Side-chain swaps in an antibody Fv modelled against a DUF1320 domain-containing protein

The binder covered a largely helical surface, with an adjoining loop, on a DUF1320 domain-containing protein from Gammaproteobacteria. Every structure and binding outcome here is a computed prediction, with no measurement behind it.

Target sequence: MMDYCTLDELTLSLPWQTLVWLSNEDATATTVNEAVVQEAIRHAQERIDAYLRGRYTLPLPEVPTVIHDVAVSITRYRLYARRPEGALPDA

Starting Fv: VH: QVQLVQSGAEVKKPGSSVKVSCKASGGTKVFSDYSWVRQAPGQGLEWMGWILTILGKTNYAQKFQGRVIITADESSNTAYMELNSLKSEDTAVYYCAKEPDLDLDDNSPYIDFALDIWGQGTMVTVSS VL: DIVLTQTPLSLPVSLGDQASISCRSSQSVVFSDGYTEFHWYLQKPGQSPKLLIYKVSNRASGVPDRFSGSGSGTDFTLKISRVEAEDLGVYFCSQIQFGGTTTFGAGTKLELK

Here is the predicted structure of the unmutated complex.
Amino acid sequence: MMDYCTLDELTLSLPWQTLVWLSNEDATATTVNEAVVQEAIRHAQERIDAYLRGRYTLPLPEVPTVIHDVAVSITRYRLYARRPEGALPDA
Amino acid sequence: QVQLVQSGAEVKKPGSSVKVSCKASGGTKVFSDYSWVRQAPGQGLEWMGWILTILGKTNYAQKFQGRVIITADESSNTAYMELNSLKSEDTAVYYCAKEPDLDLDDNSPYIDFALDIWGQGTMVTVSS
Amino acid sequence: DIVLTQTPLSLPVSLGDQASISCRSSQSVVFSDGYTEFHWYLQKPGQSPKLLIYKVSNRASGVPDRFSGSGSGTDFTLKISRVEAEDLGVYFCSQIQFGGTTTFGAGTKLELK
């Protein structure tokens, strides 16, 4: 069980309002759907682990900054892919 | 669709060094690794080592430990293999090869160690 | 290091024959997660090697279904149901140990009688 990134860390690269929009179907939603975000994070971790297995003993003893950055990037991509239009509601 | 293009053939004297380059085109992504494999004339394949570029981690075959240096330049998508203290037995074709990169999209076809992409090979001849 | 022993080293065939190439490892090549990193490559004259079969039995992209791989533990086999002229060349088995250390078999030359 290895956390490569967290919701809090995602807010360093995505504004809160963007996370609310990307994680919800309803444009009027006001809170992050944490289940959607956590699934995207888990997806990123599983892809990274599949690439690292056989080269490294998993779980990693500590998560290097570069692995964290990769996890954030894959998670962001997956969240945006849920909404192909990419449109954000006007604030 | 990644292609690997290697530097040209080299003729070297014993005791010298060679540095072979391997440029990837078609876009590297989040993770990229390069393996180096050589083949002496009329012989089989011999793995030399690999580099995982994002972490800078290398693993060298024991036979080449202390003589081989594998590096990468992510800004130019180029990997390098330097072999020092050359001997006539080092005369071979040197290949770079790689498995498919880990990229951002969900269409990654391979998450394996299989070397699916090979460069054209670089002949290095060591003679006096 | 794991030693891979290929047999035969030379396999003369006629076009249309079935061909079978064996590769035996000196110890089990199964990762602790149950996956087997065992692959087959084909090298045609004057060309770079090409991946043929990965993870024992999976055909690489563009590889015809006349090629099949099988095996487990220490014994692995590549079969060609009907040899075609484009299949001629040298076949290498390969395994990857934990940490990425790779070894190859010595090769099997598939050639016309």

HC and LC mark the binder's heavy and light chains, each numbered sequentially rather than by an antibody scheme; residues without a chain label belong to the target. Each step was built on and compared with the reference, the best design up to that point.

Step 1. HC V30I and HC L102P were combined with LC G100M and LC T101R. HC V30 had packed against V70, and HC L102 against R47, I48 and Y51; LC G100 had grazed G54, and LC T101 had made no steady contact. The variant's predicted binding far outperformed the starting design's, and it became the reference. LC M100 now lay against R55, HC F31 traded I67 for I74, and HC S32 and HC D33 added contacts with Y51. HC I30 only brushed V70, while HC P102 and LC R101 had no steady partner. Methionine may have covered the aliphatic part of R55, and proline may have stiffened CDR-H3, but neither effect was isolated.

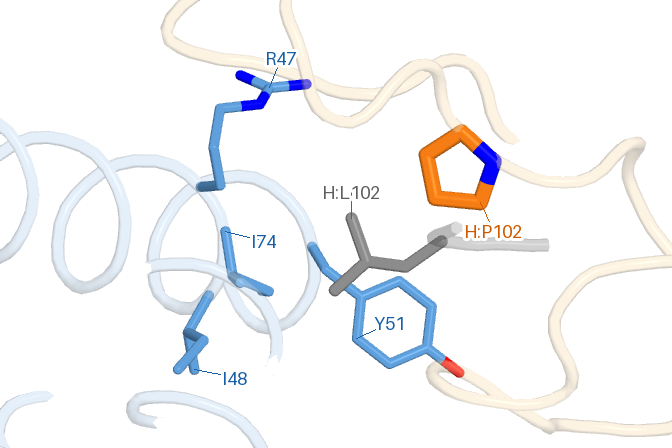
HC L102P near R47, I48, Y51 and I74, with the old side chain in gray, the new one in orange and target residues in blue. Throughout, dashed lines are the polar contacts of just the one model drawn; some don't hold up in repeat predictions, and the text doesn't count them.

Step 2. The swaps were HC I54T, HC I111F, LC F98D and LC M100I. In that order, the old residues had touched V66 and I67; A50 and Y51; G54, R55 and Y56; and R55. The predicted interface was much worse than that of the reference. No reliable pose emerged, so new contacts could not be read. Placing polar threonine and aspartate at nonpolar packing sites was a plausible cause.

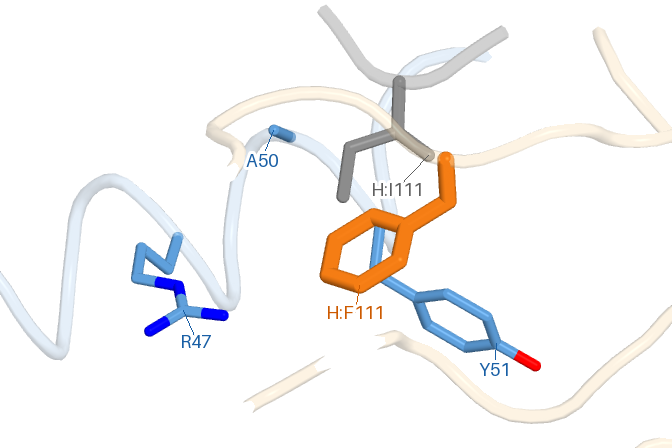
HC I111F beside R47, A50 and Y51.

Step 3. HC L104P, HC P109Y, HC D116G and LC D33G came together. HC L104 had packed against I74 and Y77 and made a backbone hydrogen bond to H43, and HC P109 had made one to R53; neither aspartate had held a steady contact. Judged against the reference, the set conferred greatly diminished predicted binding. The variant could not be placed with confidence. Moving prolines and adding glycine may have reshaped CDR-H3.

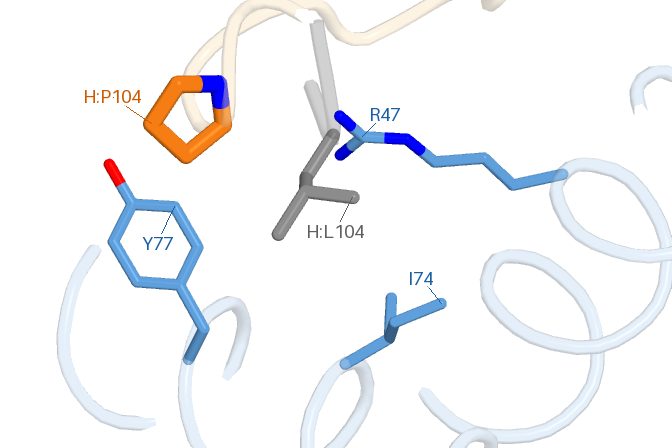
HC L104P near R47, I74 and Y77.

Step 4. This step made HC D106E, LC F31P and LC F98L. HC D106 had formed a backbone hydrogen bond to R47, LC F31 had grazed G54, and LC F98 had spanned G54, R55 and Y56. Modelled binding was sharply diminished. HC E106 scarcely reached R47, LC P31 had no steady partner, and LC L98 kept only G54. Leucine probably covered the target loop less well than a flat ring.

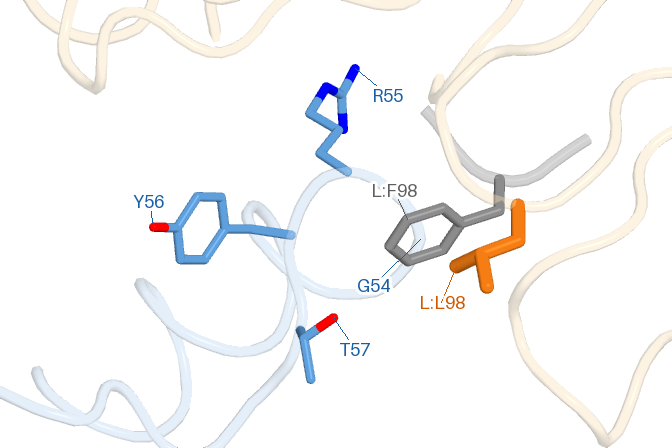
LC F98L beside G54, R55, Y56 and T57.

Step 5. HC F31A, HC L52G and HC D106S accompanied LC G99L. HC F31 had nestled among I48, Y51, V70 and I74, and HC L52 against Y51 and Y56; HC D106 and LC G99 had made backbone hydrogen bonds to R47 and G54, respectively. Carrying these swaps, the binder was expected to attach far less firmly. Both bonds survived, but the pose shifted, HC A31 merely brushed Y51, and HC G52 made a backbone hydrogen bond to Y56. New hydrogen bonds apparently could not replace the lost hydrophobic bulk.

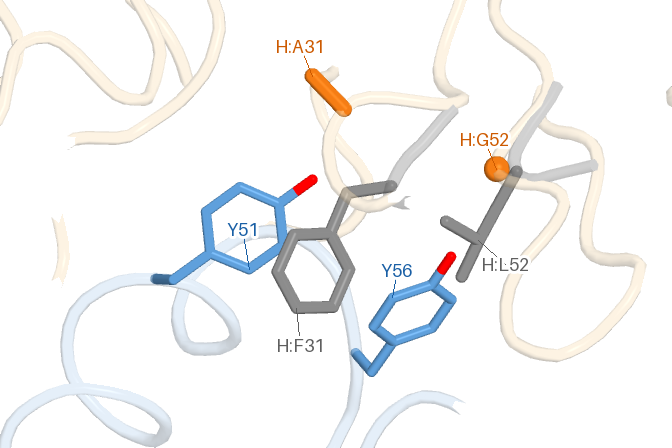
HC F31A and HC L52G near Y51 and Y56, with the old binder superposed on the variant's pose.

Step 6. CDR-H3 received HC E99H, HC L104P, HC D106E and HC P109D. HC E99 had formed a salt bridge with R55 and HC L104 had packed against I74 and Y77, while HC D106 and HC P109 had made backbone hydrogen bonds to R47 and R53, respectively. The variant's computed binding fell far short of the reference's. HC H99 only grazed R55, HC P104 lost I74, and HC D109 had no steady partner, although HC P104 and HC E106 made backbone bonds to R47. Lost charge pairing and thinner packing may both have contributed.

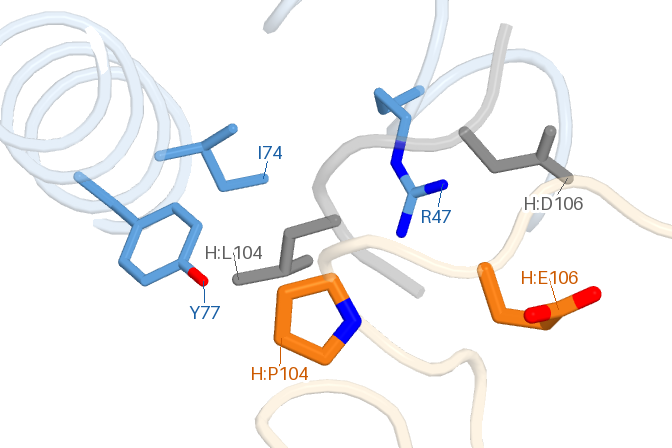
HC L104P and HC D106E near R47, I74 and Y77.

Step 7. The swaps were HC F31Y, HC S32T, HC L55V and HC D106T. HC F31 had occupied the patch around I48 and V70, and HC L55 had touched L52, Y56 and I67; HC S32 and HC D106 had made backbone hydrogen bonds to Y51 and R47, respectively. The modelled interface was considerably worse than the reference's. The binder adopted a different pose, with HC Y31 brushing Y77, HC T32 meeting R47 and Y77, and HC V55 and HC T106 lacking steady partners. The added hydroxyl of tyrosine may have suited the nonpolar patch poorly.

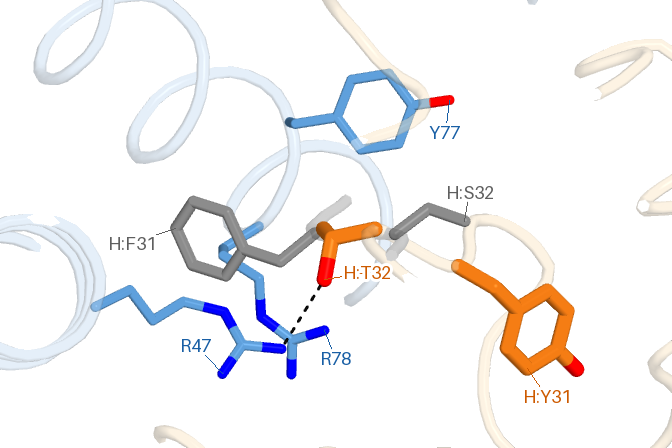
HC F31Y and HC S32T near R47, Y77 and R78, with the old binder superposed on the variant's pose.

Step 8. HC D33Y, HC L55F, HC D106E and HC S108G were made together. HC D33 had paired with R55 and hydrogen-bonded to Y51, HC L55 had packed against L52, Y56 and I67, and the other two had made backbone hydrogen bonds to R47. Relative to the reference, the set conferred much weaker predicted binding. No dependable pose was found. The new rings may have crowded the interface, and tyrosine could not supply the aspartate's charge.

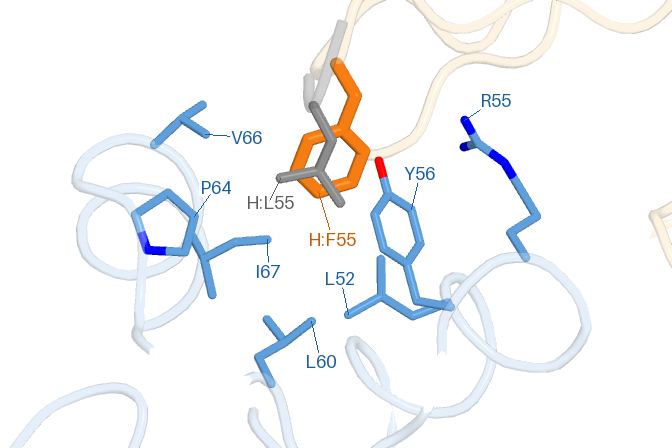
HC L55F among L52, Y56, P64, V66 and I67.

Step 9. This step combined HC E99D, HC P109L and HC F113Y. HC E99 had paired with R55, HC P109 had made a backbone hydrogen bond to R53, and HC F113 had rested on G54 and R55. Predicted binding was enhanced, and the variant became the reference. HC D99 kept the salt bridge and HC Y113 the packing, while HC L109 lay across E46, R47 and A50. HC F31 returned from I74 to I67, and HC P102 reached Y51. The leucine's added coverage of the helix was a likely, though unisolated, source of the gain.

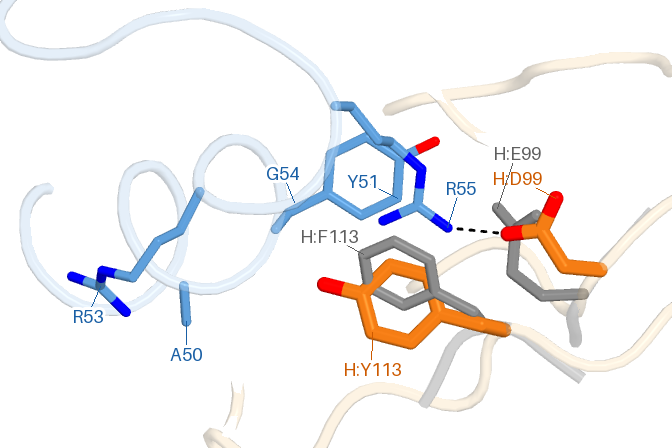
HC F113Y and HC E99D near Y51, R53, G54 and R55.

Step 10. HC L52K and HC D103N were joined by LC F98Y. HC L52 had touched Y51, HC D103 had made a backbone hydrogen bond to R47, and LC F98 had covered G54, R55 and Y56. With these swaps, the binder was predicted to attach much less firmly. Its placement was uncertain. Adding a positive charge and removing a negative one probably suited this arginine-rich surface badly.

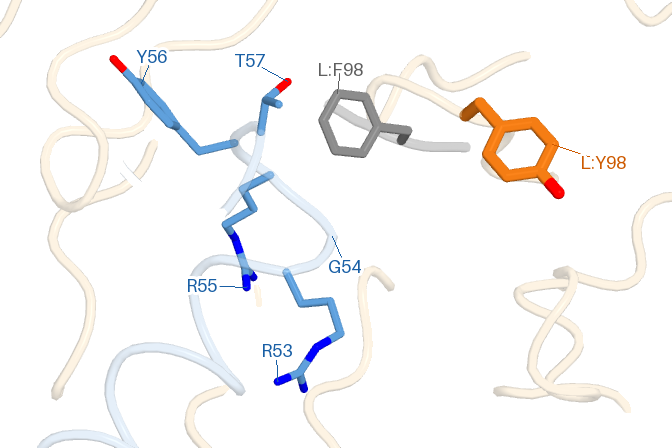
LC F98Y near G54, R55 and Y56, with the variant superposed on the earlier design's pose.

Step 11. The swaps were HC P102L, HC Y113F and LC F98L. HC P102 had touched Y51, and both aromatics had covered G54 and R55, with LC F98 also reaching Y56. The variant's modelled binding greatly underperformed the reference's. HC L102 added I48 and HC F113 added R53, but LC L98 retained only Y56. As in step 4, leucine covered less of the loop, which suggested that the ring mattered.

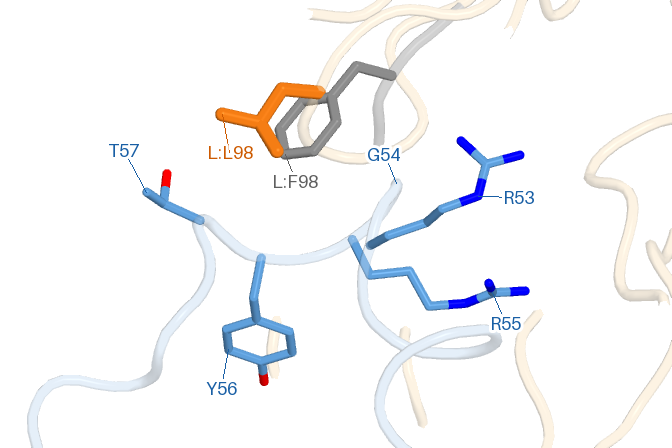
LC F98L beside G54, R55 and Y56.

Step 12. HC F31I, HC D103G and HC I111F came together. HC F31 had packed against I48, Y51, I67 and V70, HC D103 had made a backbone hydrogen bond to R47, and HC I111 had touched A50 and Y51. The computed interface was worse than that of the reference. HC G103 and HC F111 preserved their predecessors' contacts, but HC I31 lost I48 and I67. The smaller side chain probably underfilled the patch.

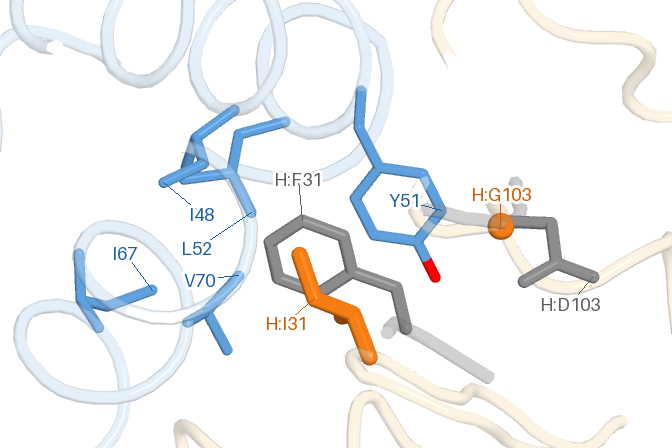
HC F31I among I48, Y51, L52, I67 and V70.

Step 13. This step made HC L55V, HC I111L and LC S32N. HC L55 had touched Y56 and I67, HC I111 had touched A50 and Y51, and LC S32 had lacked a steady partner. Against the reference, the set conferred greatly reduced predicted binding. HC V55 kept only Y56, neither HC L111 nor LC N32 held a steady contact, and HC L109 lost E46. Even these conservative swaps seemed to loosen packing that depended on length and shape.

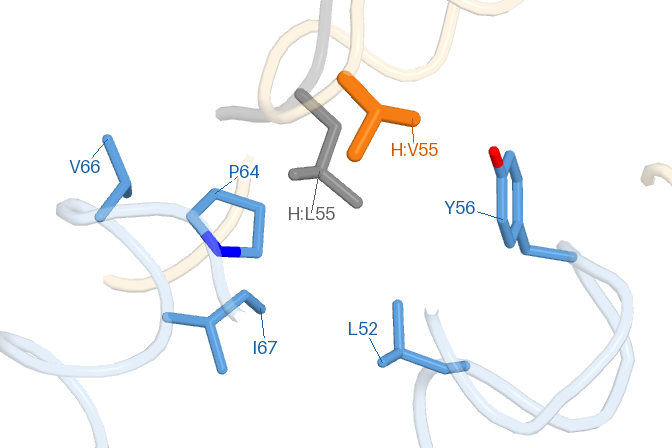
HC L55V near Y56, V66 and I67.

Step 14. HC F31M, HC D112Y and HC Y113W were combined. HC F31 had contacted I48, Y51, I67 and V70, HC D112 had grazed R55, and HC Y113 had covered G54 and R55. Expected binding was strongly diminished. HC M31 lost I67, HC W113 lost R55, and HC Y112 still only brushed R55. Poorer packing and the removal of an acid near R55 may have outweighed new polar contacts with R53 and R78.

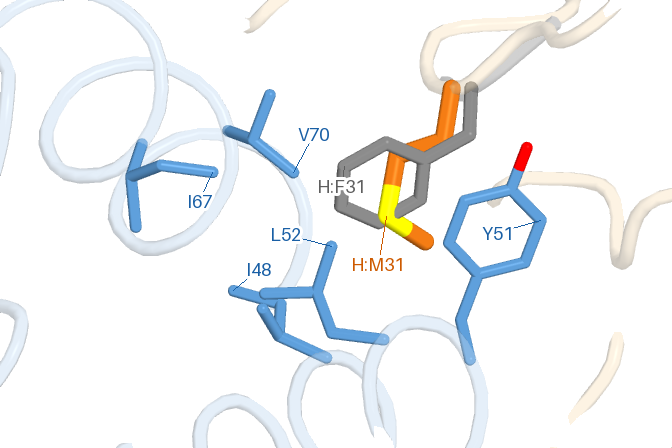
HC F31M among I48, Y51, I67 and V70.

Step 15. The swaps were HC D99F, HC P102L, HC L104Y and HC Y113F. In that order, the old residues had paired with R55; touched Y51; packed against S73, I74 and Y77 with a backbone bond to R47; and covered G54 and R55. Carrying them, the binder was predicted to attach less firmly. HC L102 and HC Y104 kept those contacts, but HC F99 lost the salt bridge and HC F113 traded R55 for R53. Weaker engagement of R55 was the likely cost. Step 11 shared HC P102L and HC Y113F yet fared worse, casting further suspicion on LC F98L.

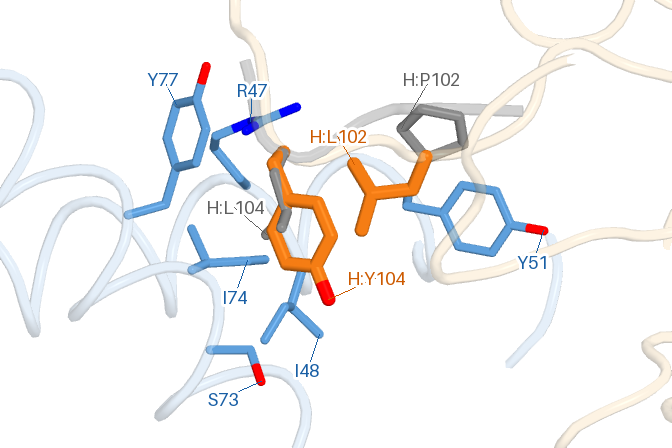
HC L104Y and HC P102L near R47, Y51, S73, I74 and Y77.

The best design overall was that of step 9, carrying HC V30I, HC E99D, HC L102P, HC P109L, HC F113Y, LC G100M and LC T101R. Its interface was modelled confidently, and its predicted binding far exceeded that of the start.

Final Fv: VH: QVQLVQSGAEVKKPGSSVKVSCKASGGTKIFSDYSWVRQAPGQGLEWMGWILTILGKTNYAQKFQGRVIITADESSNTAYMELNSLKSEDTAVYYCAKDPDPDLDDNSLYIDYALDIWGQGTMVTVSS VL: DIVLTQTPLSLPVSLGDQASISCRSSQSVVFSDGYTEFHWYLQKPGQSPKLLIYKVSNRASGVPDRFSGSGSGTDFTLKISRVEAEDLGVYFCSQIQFGMRTTFGAGTKLELK

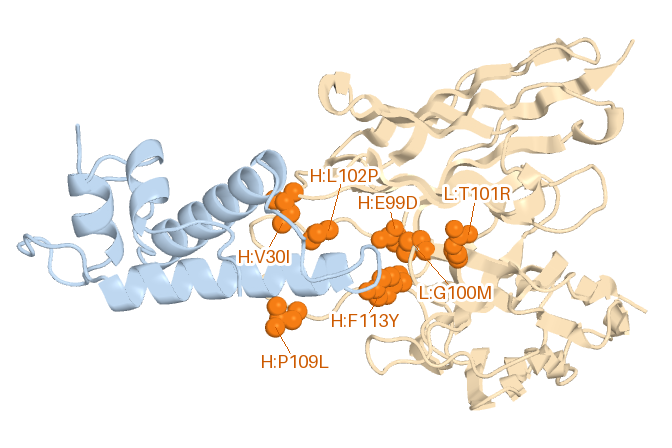
The final complex, with the target in pale blue, the binder in pale orange and side chains that differ from the start as orange spheres.

Because swaps always came in groups, preferences at single positions remain inferences. The predictions favored close nonpolar packing on the helices: phenylalanine at HC 31 against I48, Y51, I67 and V70, leucine at HC 55 against Y56 and I67, and HC L109 and HC I111 around A50. HC 104 covered S73, I74 and Y77 with either leucine or tyrosine, while nearby residues held R47 through backbone hydrogen bonds. At the G54–Y56 loop, the predictions favored acids at HC 33 and HC 99 for R55, flanked by HC Y113, LC F98 and LC M100. They disfavored shrinking the hydrophobic side chains at HC 31, HC 55 and LC 98 or making them more polar, putting proline at HC 104, and removing acids or adding positive charge next to the target's arginines.